Substitutions in a nanobody directed at a SelT/SelW/SelH family protein

The target was a SelT/SelW/SelH family protein from Anaerolineaceae.

Target sequence: MINKLSIEYCVPCQFEKSATDLAAILQDQFGLPKDAITLIPSKKIGTFEVMVNDELIYSKQKSGRLPQPDEIINLILLQKKDRGNG

Starting nanobody, numbered sequentially along the chain: QVQLVESGGGVVQPGRSLRLSCAASGSISSFNLIGWYRQAPGKQRELVASIITSDGDTNYADSVKGRFTISRDNSKNTMYLQMNSLKPEDTAVYYCYALKVYREGGRPYGPSSYWGQGTQVTVSS

Computed backbone of the complex, before any changes:
Amino acid sequence: MINKLSIEYCVPCQFEKSATDLAAILQDQFGLPKDAITLIPSKKIGTFEVMVNDELIYSKQKSGRLPQPDEIINLILLQKKDRGNG
Amino acid sequence: QVQLVESGGGVVQPGRSLRLSCAASGSISSFNLIGWYRQAPGKQRELVASIITSDGDTNYADSVKGRFTISRDNSKNTMYLQMNSLKPEDTAVYYCYALKVYREGGRPYGPSSYWGQGTQVTVSS
Repeated sequence: MINKLSIEYCVPCQFEKSATDLAAILQDQFGLPKDAITLIPSKKIGTFEVMVNDELIYSKQKSGRLPQPDEIINLILLQKKDRGNG
Repeated sequence: QVQLVESGGGVVQPGRSLRLSCAASGSISSFNLIGWYRQAPGKQRELVASIITSDGDTNYADSVKGRFTISRDNSKNTMYLQMNSLKPEDTAVYYCYALKVYREGGRPYGPSSYWGQGTQVTVSS
């Protein structure tokens, strides 16, 4: 279950459209309410970081590219079995 | 150089069944997630079914729940999609899919997605 999702994105890089497009796809794919996704504008150059339930699932800082939406969907599906007992 | 090859598509009447197969040139247990997508003409590609390889958990699109079953045979490096009670709305090209996630110091990078070439399924009277 997705309780929180955030997308931190670089404003000077003009990543806002990428972030808003991804948010819309995830809302549709997972049936999320509009307030479940937080878009976080950032001045940090090159940033595009996706967190779900306090876990970083995608990092442009590490991957070197913007994600494809299908990749984020599947990373969320993989997270489903994360250890939830902690 | 992983290759995914689908088979089993065809033309069938509504209410009938088909079983799709996807053969991998490498070990399917090396991927984090495997599954099937489909794309109907003029529509976006959508996830149909997936398996998380570490524990075997499955996920299905709402439109196919109760009718489609994804499965795998690791010894044959093959996954399957059993499609029962087919409807005209299931008409699409079906793609075999695999995802591999990489980590460095516990932080994610990648992932890498692998796609088959597709097999046509047509449900028509």

The structures and binding effects described here, however plausible, were computed rather than measured.

In step 1, the predicted binding outlook for I28→L in the binder's CDR1 was neutral. Neither isomer made lasting contact with the target, and the starting sequence remained the working design.

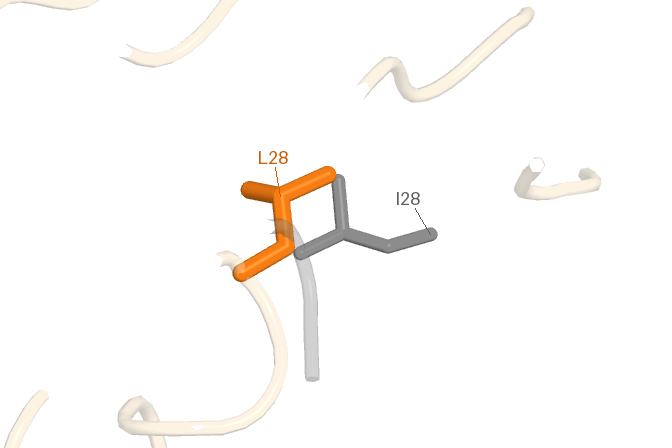
Binder substitution I28→L, with the old side chain gray and the new one orange; target residues, blue in close-ups, are too distant to appear. Only one of the repeated predictions is pictured each time, with dashes for its possible hydrogen bonds; the text counts only contacts that most of the models share.

In step 2, the sequence containing N32→D + S112→A was predicted to bind more tightly. In CDR1, D32 rested against target L78 as asparagine had, while CDR3 position 112 stayed out of contact. Framework Y37 gained packing against target D70. Neither substitution could be credited alone, and both were carried forward.

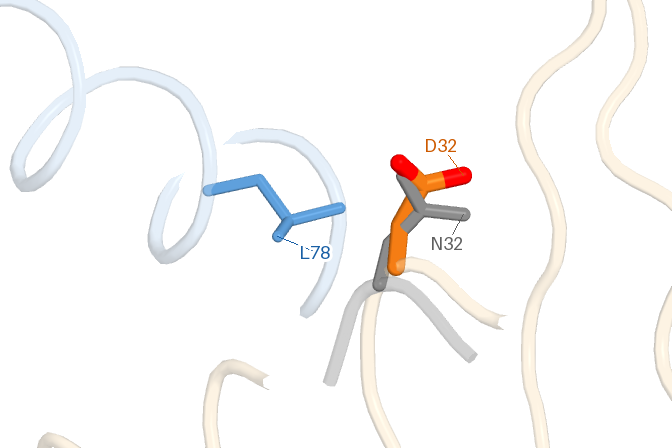
Binder N32→D beside target L78.

The computed verdict on step 3, P111→A in CDR3, was improved binding. Alanine kept the backbone hydrogen bond to target R65 and the contact with target E71, but gave up proline's packing against target Y58 and L75. Binder Y109 gained a backbone-to-backbone hydrogen bond with target S59 and contact with target S63, to which binder G110 lost its hydrogen bond. Binder L99 also reached target E71. Removing the rigid proline ring may have let the loop settle against the target strand. A111 entered the working design.

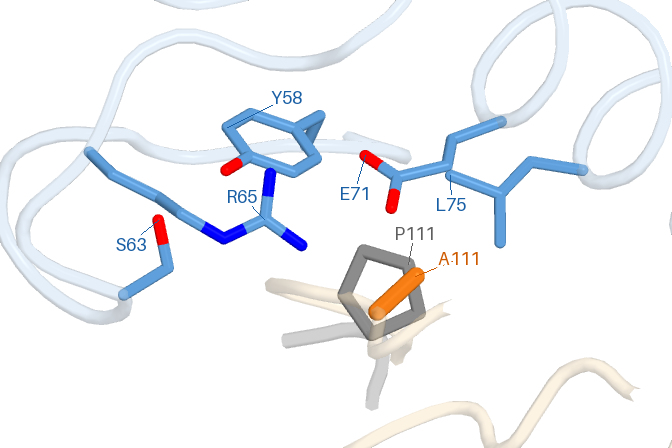
Binder P111→A among target Y58, S63, R65, E71 and L75.

When D55→S + E104→Y was introduced in step 4, the prediction was impaired binding. CDR2 position 55 had no stable contact before or after, whereas CDR3 E104 lost its salt bridge to target K62 and tyrosine supplied nothing in return. Removing two negative charges may have weakened attraction to this lysine-bearing site. The pair was discarded.

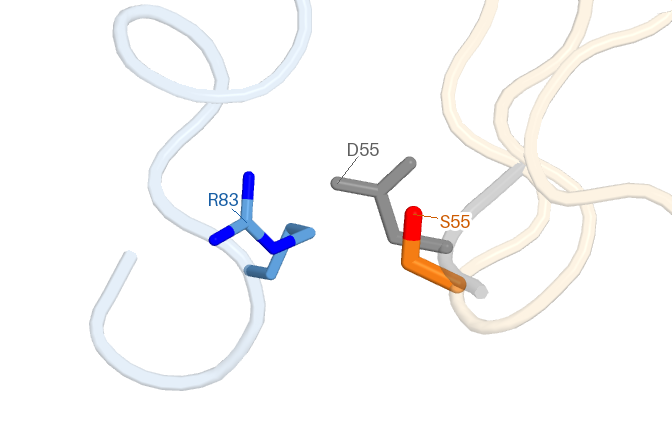
Binder D55→S with target R83.

In step 5, calculations indicated that D32→W + N59→I disfavored complex formation. Tryptophan spread from target L78 onto N74 and L77 of the same helix, and I59 in CDR2 firmed up a marginal contact with target L77. Binder R103 gained a salt bridge to target D82, but binder Y37 lost its hydrogen bond to target N74 and binder I52 left target L78. The added hydrophobic bulk apparently displaced useful interactions, and neither substitution was kept.

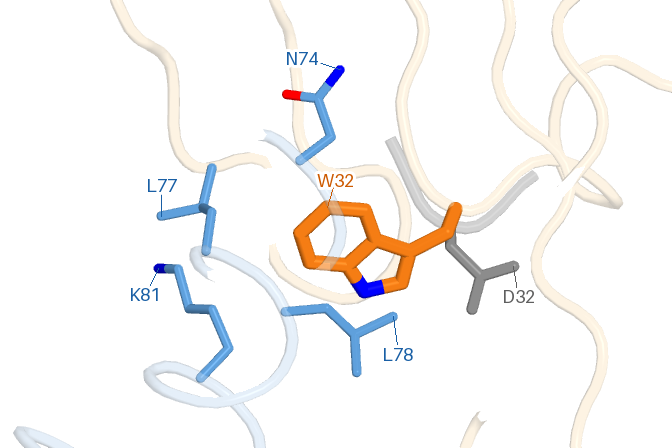
Binder D32→W with target N74, L77, L78 and K81.

The predicted binding outlook for step 6, Y97→S + G110→F in CDR3, was strongly negative. Y97 had only grazed target E71 and N74, and G110 had lain lightly against target I57, Y58 and S63. The variant could not be placed reliably on the target and was dropped. A phenyl ring may not fit where glycine sat, although the loss of tyrosine could also have contributed.

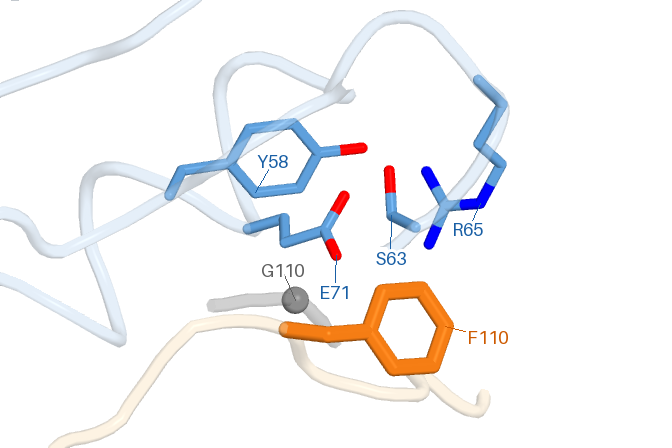
Binder G110→F with target Y58, S63, R65 and E71.

In step 7, the sequence containing Y109→N + A111→L was predicted to bind far more loosely. The original residues had fastened CDR3 through backbone hydrogen bonds to target S59 and R65, with Y109 also lying against target K62 and S63. No dependable binding mode emerged, possibly because aromatic packing was lost or leucine crowded the loop. The working design was unchanged.

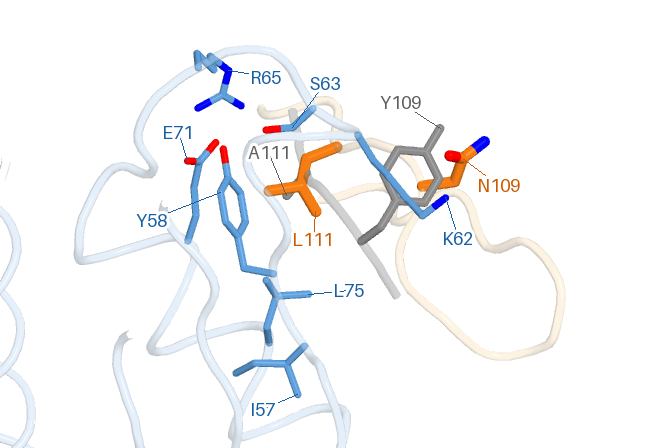
Binder Y109→N + A111→L with target Y58, K62, S63, R65 and E71.

The computed verdict on step 8, G110→Y + A111→V, was greatly reduced binding. Both substitutions enlarged small residues lying near target S63, R65 and E71, and the complex could not be modelled with confidence. Together with the previous two steps, this suggested that this stretch of CDR3 had little spare room. The pair was rejected.

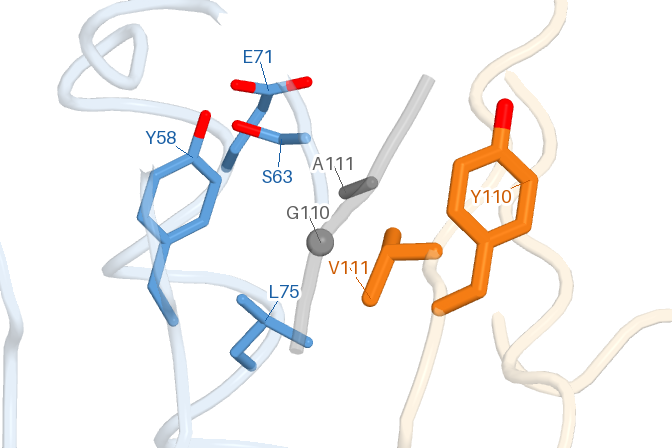
Binder G110→Y + A111→V with target Y58, S63, E71 and L75.

In step 9, calculations indicated that Y102→L + R107→K in CDR3 strongly favored complex formation. Neither new residue held a target contact; previously, Y102 had made none and R107 had merely brushed target E55. The gains lay elsewhere: binder D55 met target K81, binder R103 formed a salt bridge with target D82, and binder Y109 added a backbone hydrogen bond to target S63. Binder P108 lost contact with target I57. The effect was probably indirect, through loop conformation, and both substitutions joined the working design.

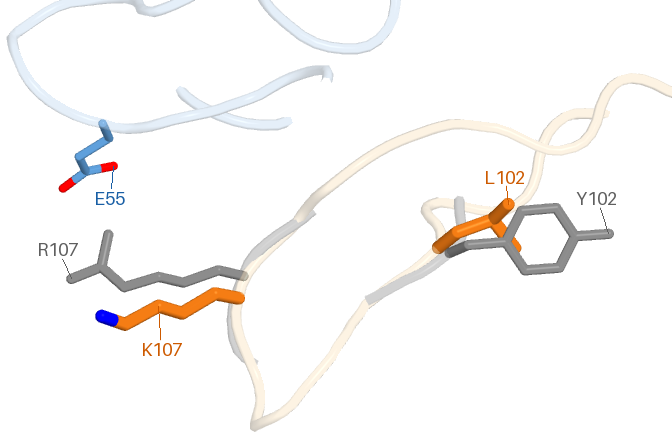
Binder Y102→L + R107→K with target E55.

For step 10, D32→Y + L99→F, the predicted binding outlook was strongly negative. Y32 kept the contact with target L78, while F99 in CDR3 extended from target E71 to N74 and L75 along the helix. Binder Y97 gained hydrogen bonds to target D70 and N74, but binder Y37 lost its contacts with both, and binder L33 left target N74. The larger rings may have disturbed the existing fit, and the pair was set aside.

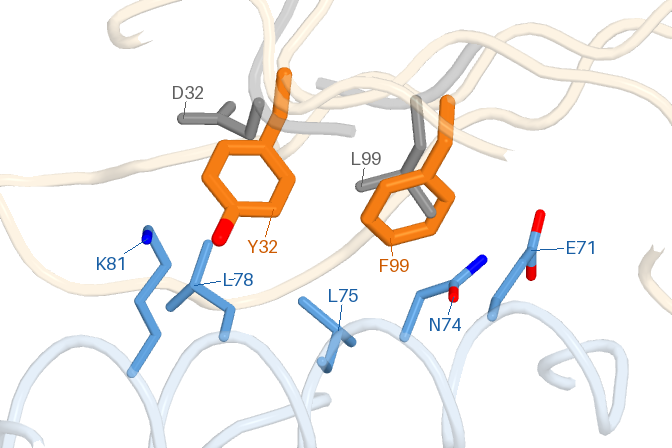
Binder D32→Y + L99→F with target E71, N74, L75, L78 and K81.

In step 11, the sequence containing L33→N + L99→I was expected to bind much more loosely. In CDR1, N33 still touched target L78 but traded packing against target N74 for a hydrogen bond, while I99 contacted target N74 as well as E71. The links from binder R103 to target D82 and from the binder Y109 backbone to target S63 disappeared. Burying an amide costs favorable interactions with water, which the new hydrogen bond may not have repaid. Neither substitution was retained.

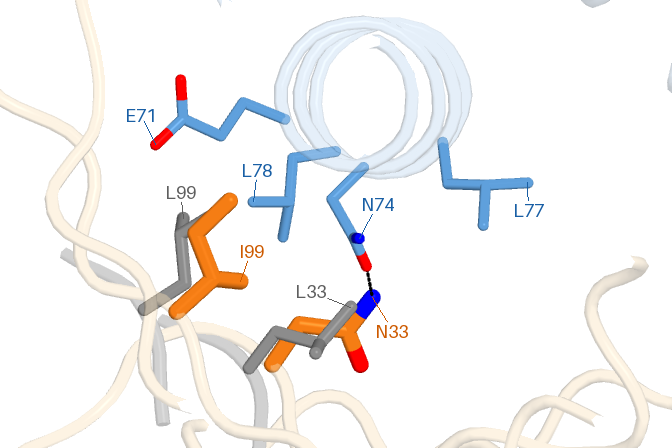
Binder L33→N + L99→I with target E71, N74, L77 and L78.

The computed verdict on step 12, N59→L + Y97→I, was sharply reduced binding. L59 settled against target L77, while I97 kept only a faint contact with target N74. Despite some new packing elsewhere, binder L99 and S113 lost their interactions with target E71, and binder Y109 lost its hydrogen bond to target S63. As in step 5, covering target L77 appeared insufficient to offset other losses. The pair was discarded.

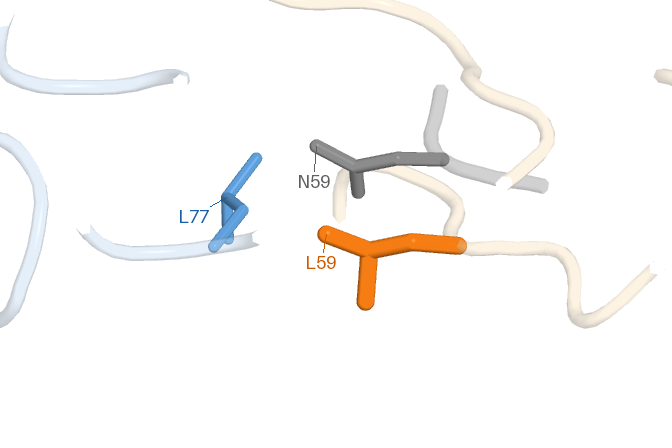
Binder N59→L beside target L77.

With L33→H + S113→N introduced in step 13, the prediction was severely impaired binding. Histidine packed against and hydrogen-bonded to target N74 but no longer reached target L78, while N113 in CDR3 preserved the hydrogen bond to target E71. Binder A111 lost its packing against target E71, and binder Y109 again lost its bond to target S63. The result was consistent with a preference for nonpolar leucine at binder position 33, and the working design stood.

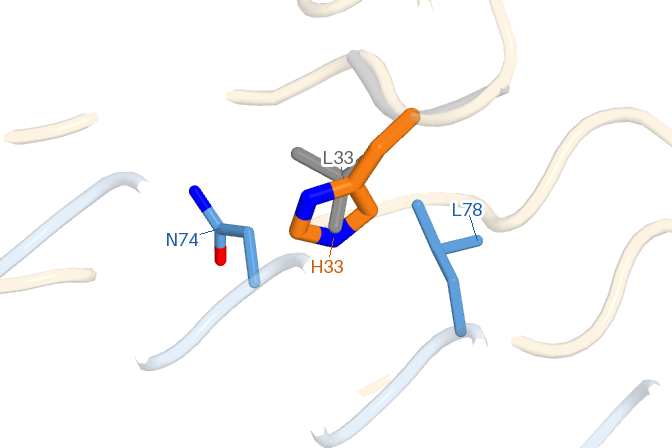
Binder L33→H with target N74 and L78.

In step 14, calculations indicated that D57→Q in CDR2 was roughly neutral toward complex formation. Aspartate had packed against target K81 and formed a salt bridge with it, whereas glutamine scarcely reached it. That bridge seemed dispensable, perhaps because binder D55 also lay beside this lysine. D57 was kept.

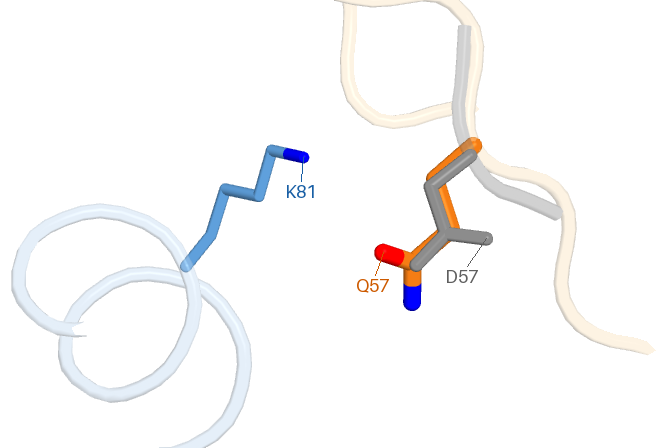
Binder D57→Q beside target K81.

The predicted binding outlook for step 15, E104→K + Y109→F, was neutral. Phenylalanine reproduced tyrosine's contacts with target S59, K62 and S63, implying that the hydroxyl was unnecessary. K104 lost the salt bridge to target K62 without evident net cost, so loss of that bridge alone was unlikely to explain step 4. The pair was not adopted.

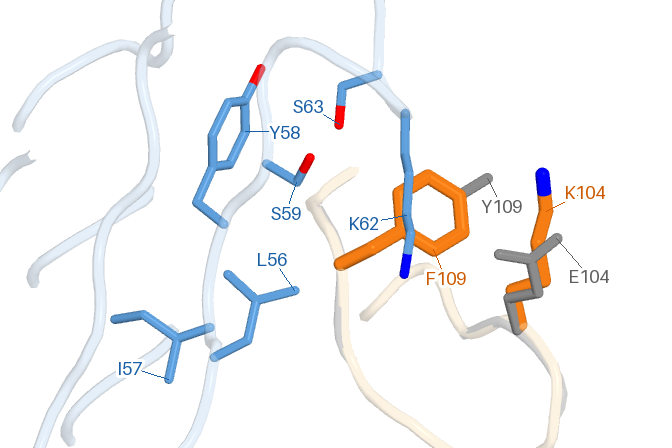
Binder E104→K + Y109→F with target L56, I57, Y58, S59, K62 and S63.

In step 16, the sequence containing V101→Y was predicted to bind far more loosely. This CDR3 valine had rested against target L75, and the tyrosine variant yielded no trustworthy arrangement of the complex. The large, polar-tipped ring probably did not fit this hydrophobic spot, and valine was retained.

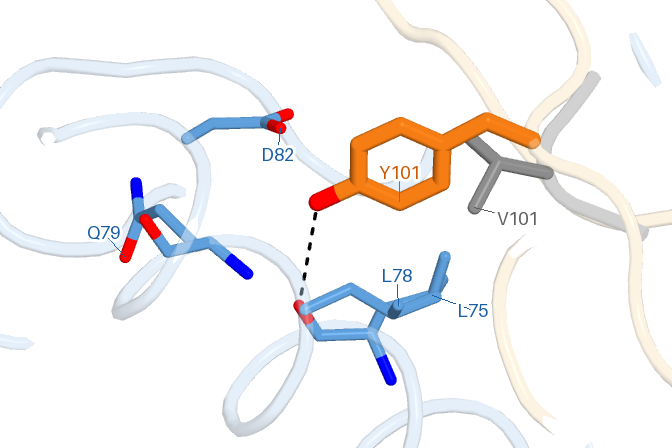
Binder V101→Y with target L75, L78, Q79 and D82.

The best design overall was that of step 9, carrying N32→D + Y102→L + R107→K + P111→A + S112→A. It was predicted to bind far better than the starting nanobody, with a confidently modelled interface.

Final sequence: QVQLVESGGGVVQPGRSLRLSCAASGSISSFDLIGWYRQAPGKQRELVASIITSDGDTNYADSVKGRFTISRDNSKNTMYLQMNSLKPEDTAVYYCYALKVLREGGKPYGAASYWGQGTQVTVSS

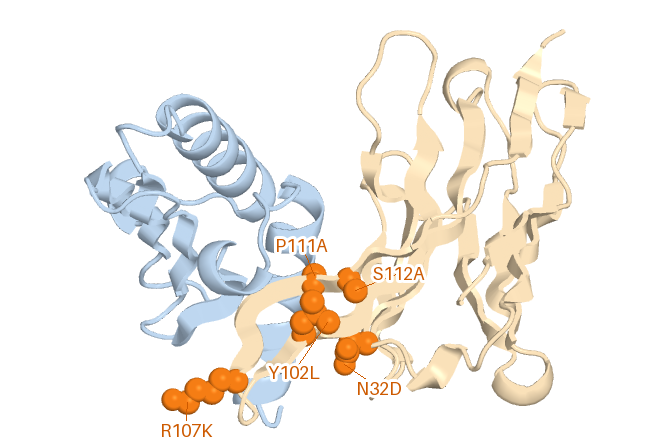
The final complex, with the target pale blue, the binder pale orange and side chains that differ from the start as orange spheres.

Overall, the predictions favored aliphatic side chains against the target helix, with binder L33 and I52 on target L78, binder V101 on target L75 and binder L99 on target E71. Binder Y37 and S113 added hydrogen bonds to target N74 and E71, respectively. In CDR3, they favored an aromatic residue at 109, glycine at 110 and alanine at 111, a segment whose backbone bonded to target S59, S63 and R65. Complementary charges paired binder D55 and D57 with target K81, binder R103 with target D82 and binder E104 with target K62, although the bridges from D57 and E104 each appeared expendable. Binder L102 and K107 were favored together despite lacking direct contacts.

The clearest binder substitution to avoid was tyrosine at 101. On evidence from paired substitutions only, the predictions also disfavored aromatics at 32 or 110, polar residues at 33, leucine or valine at 111, and the tested replacements of N59, Y97 and L99. They generally favored preserving the fit along the target helix and the CDR3 backbone hydrogen bonds over adding hydrophobic bulk.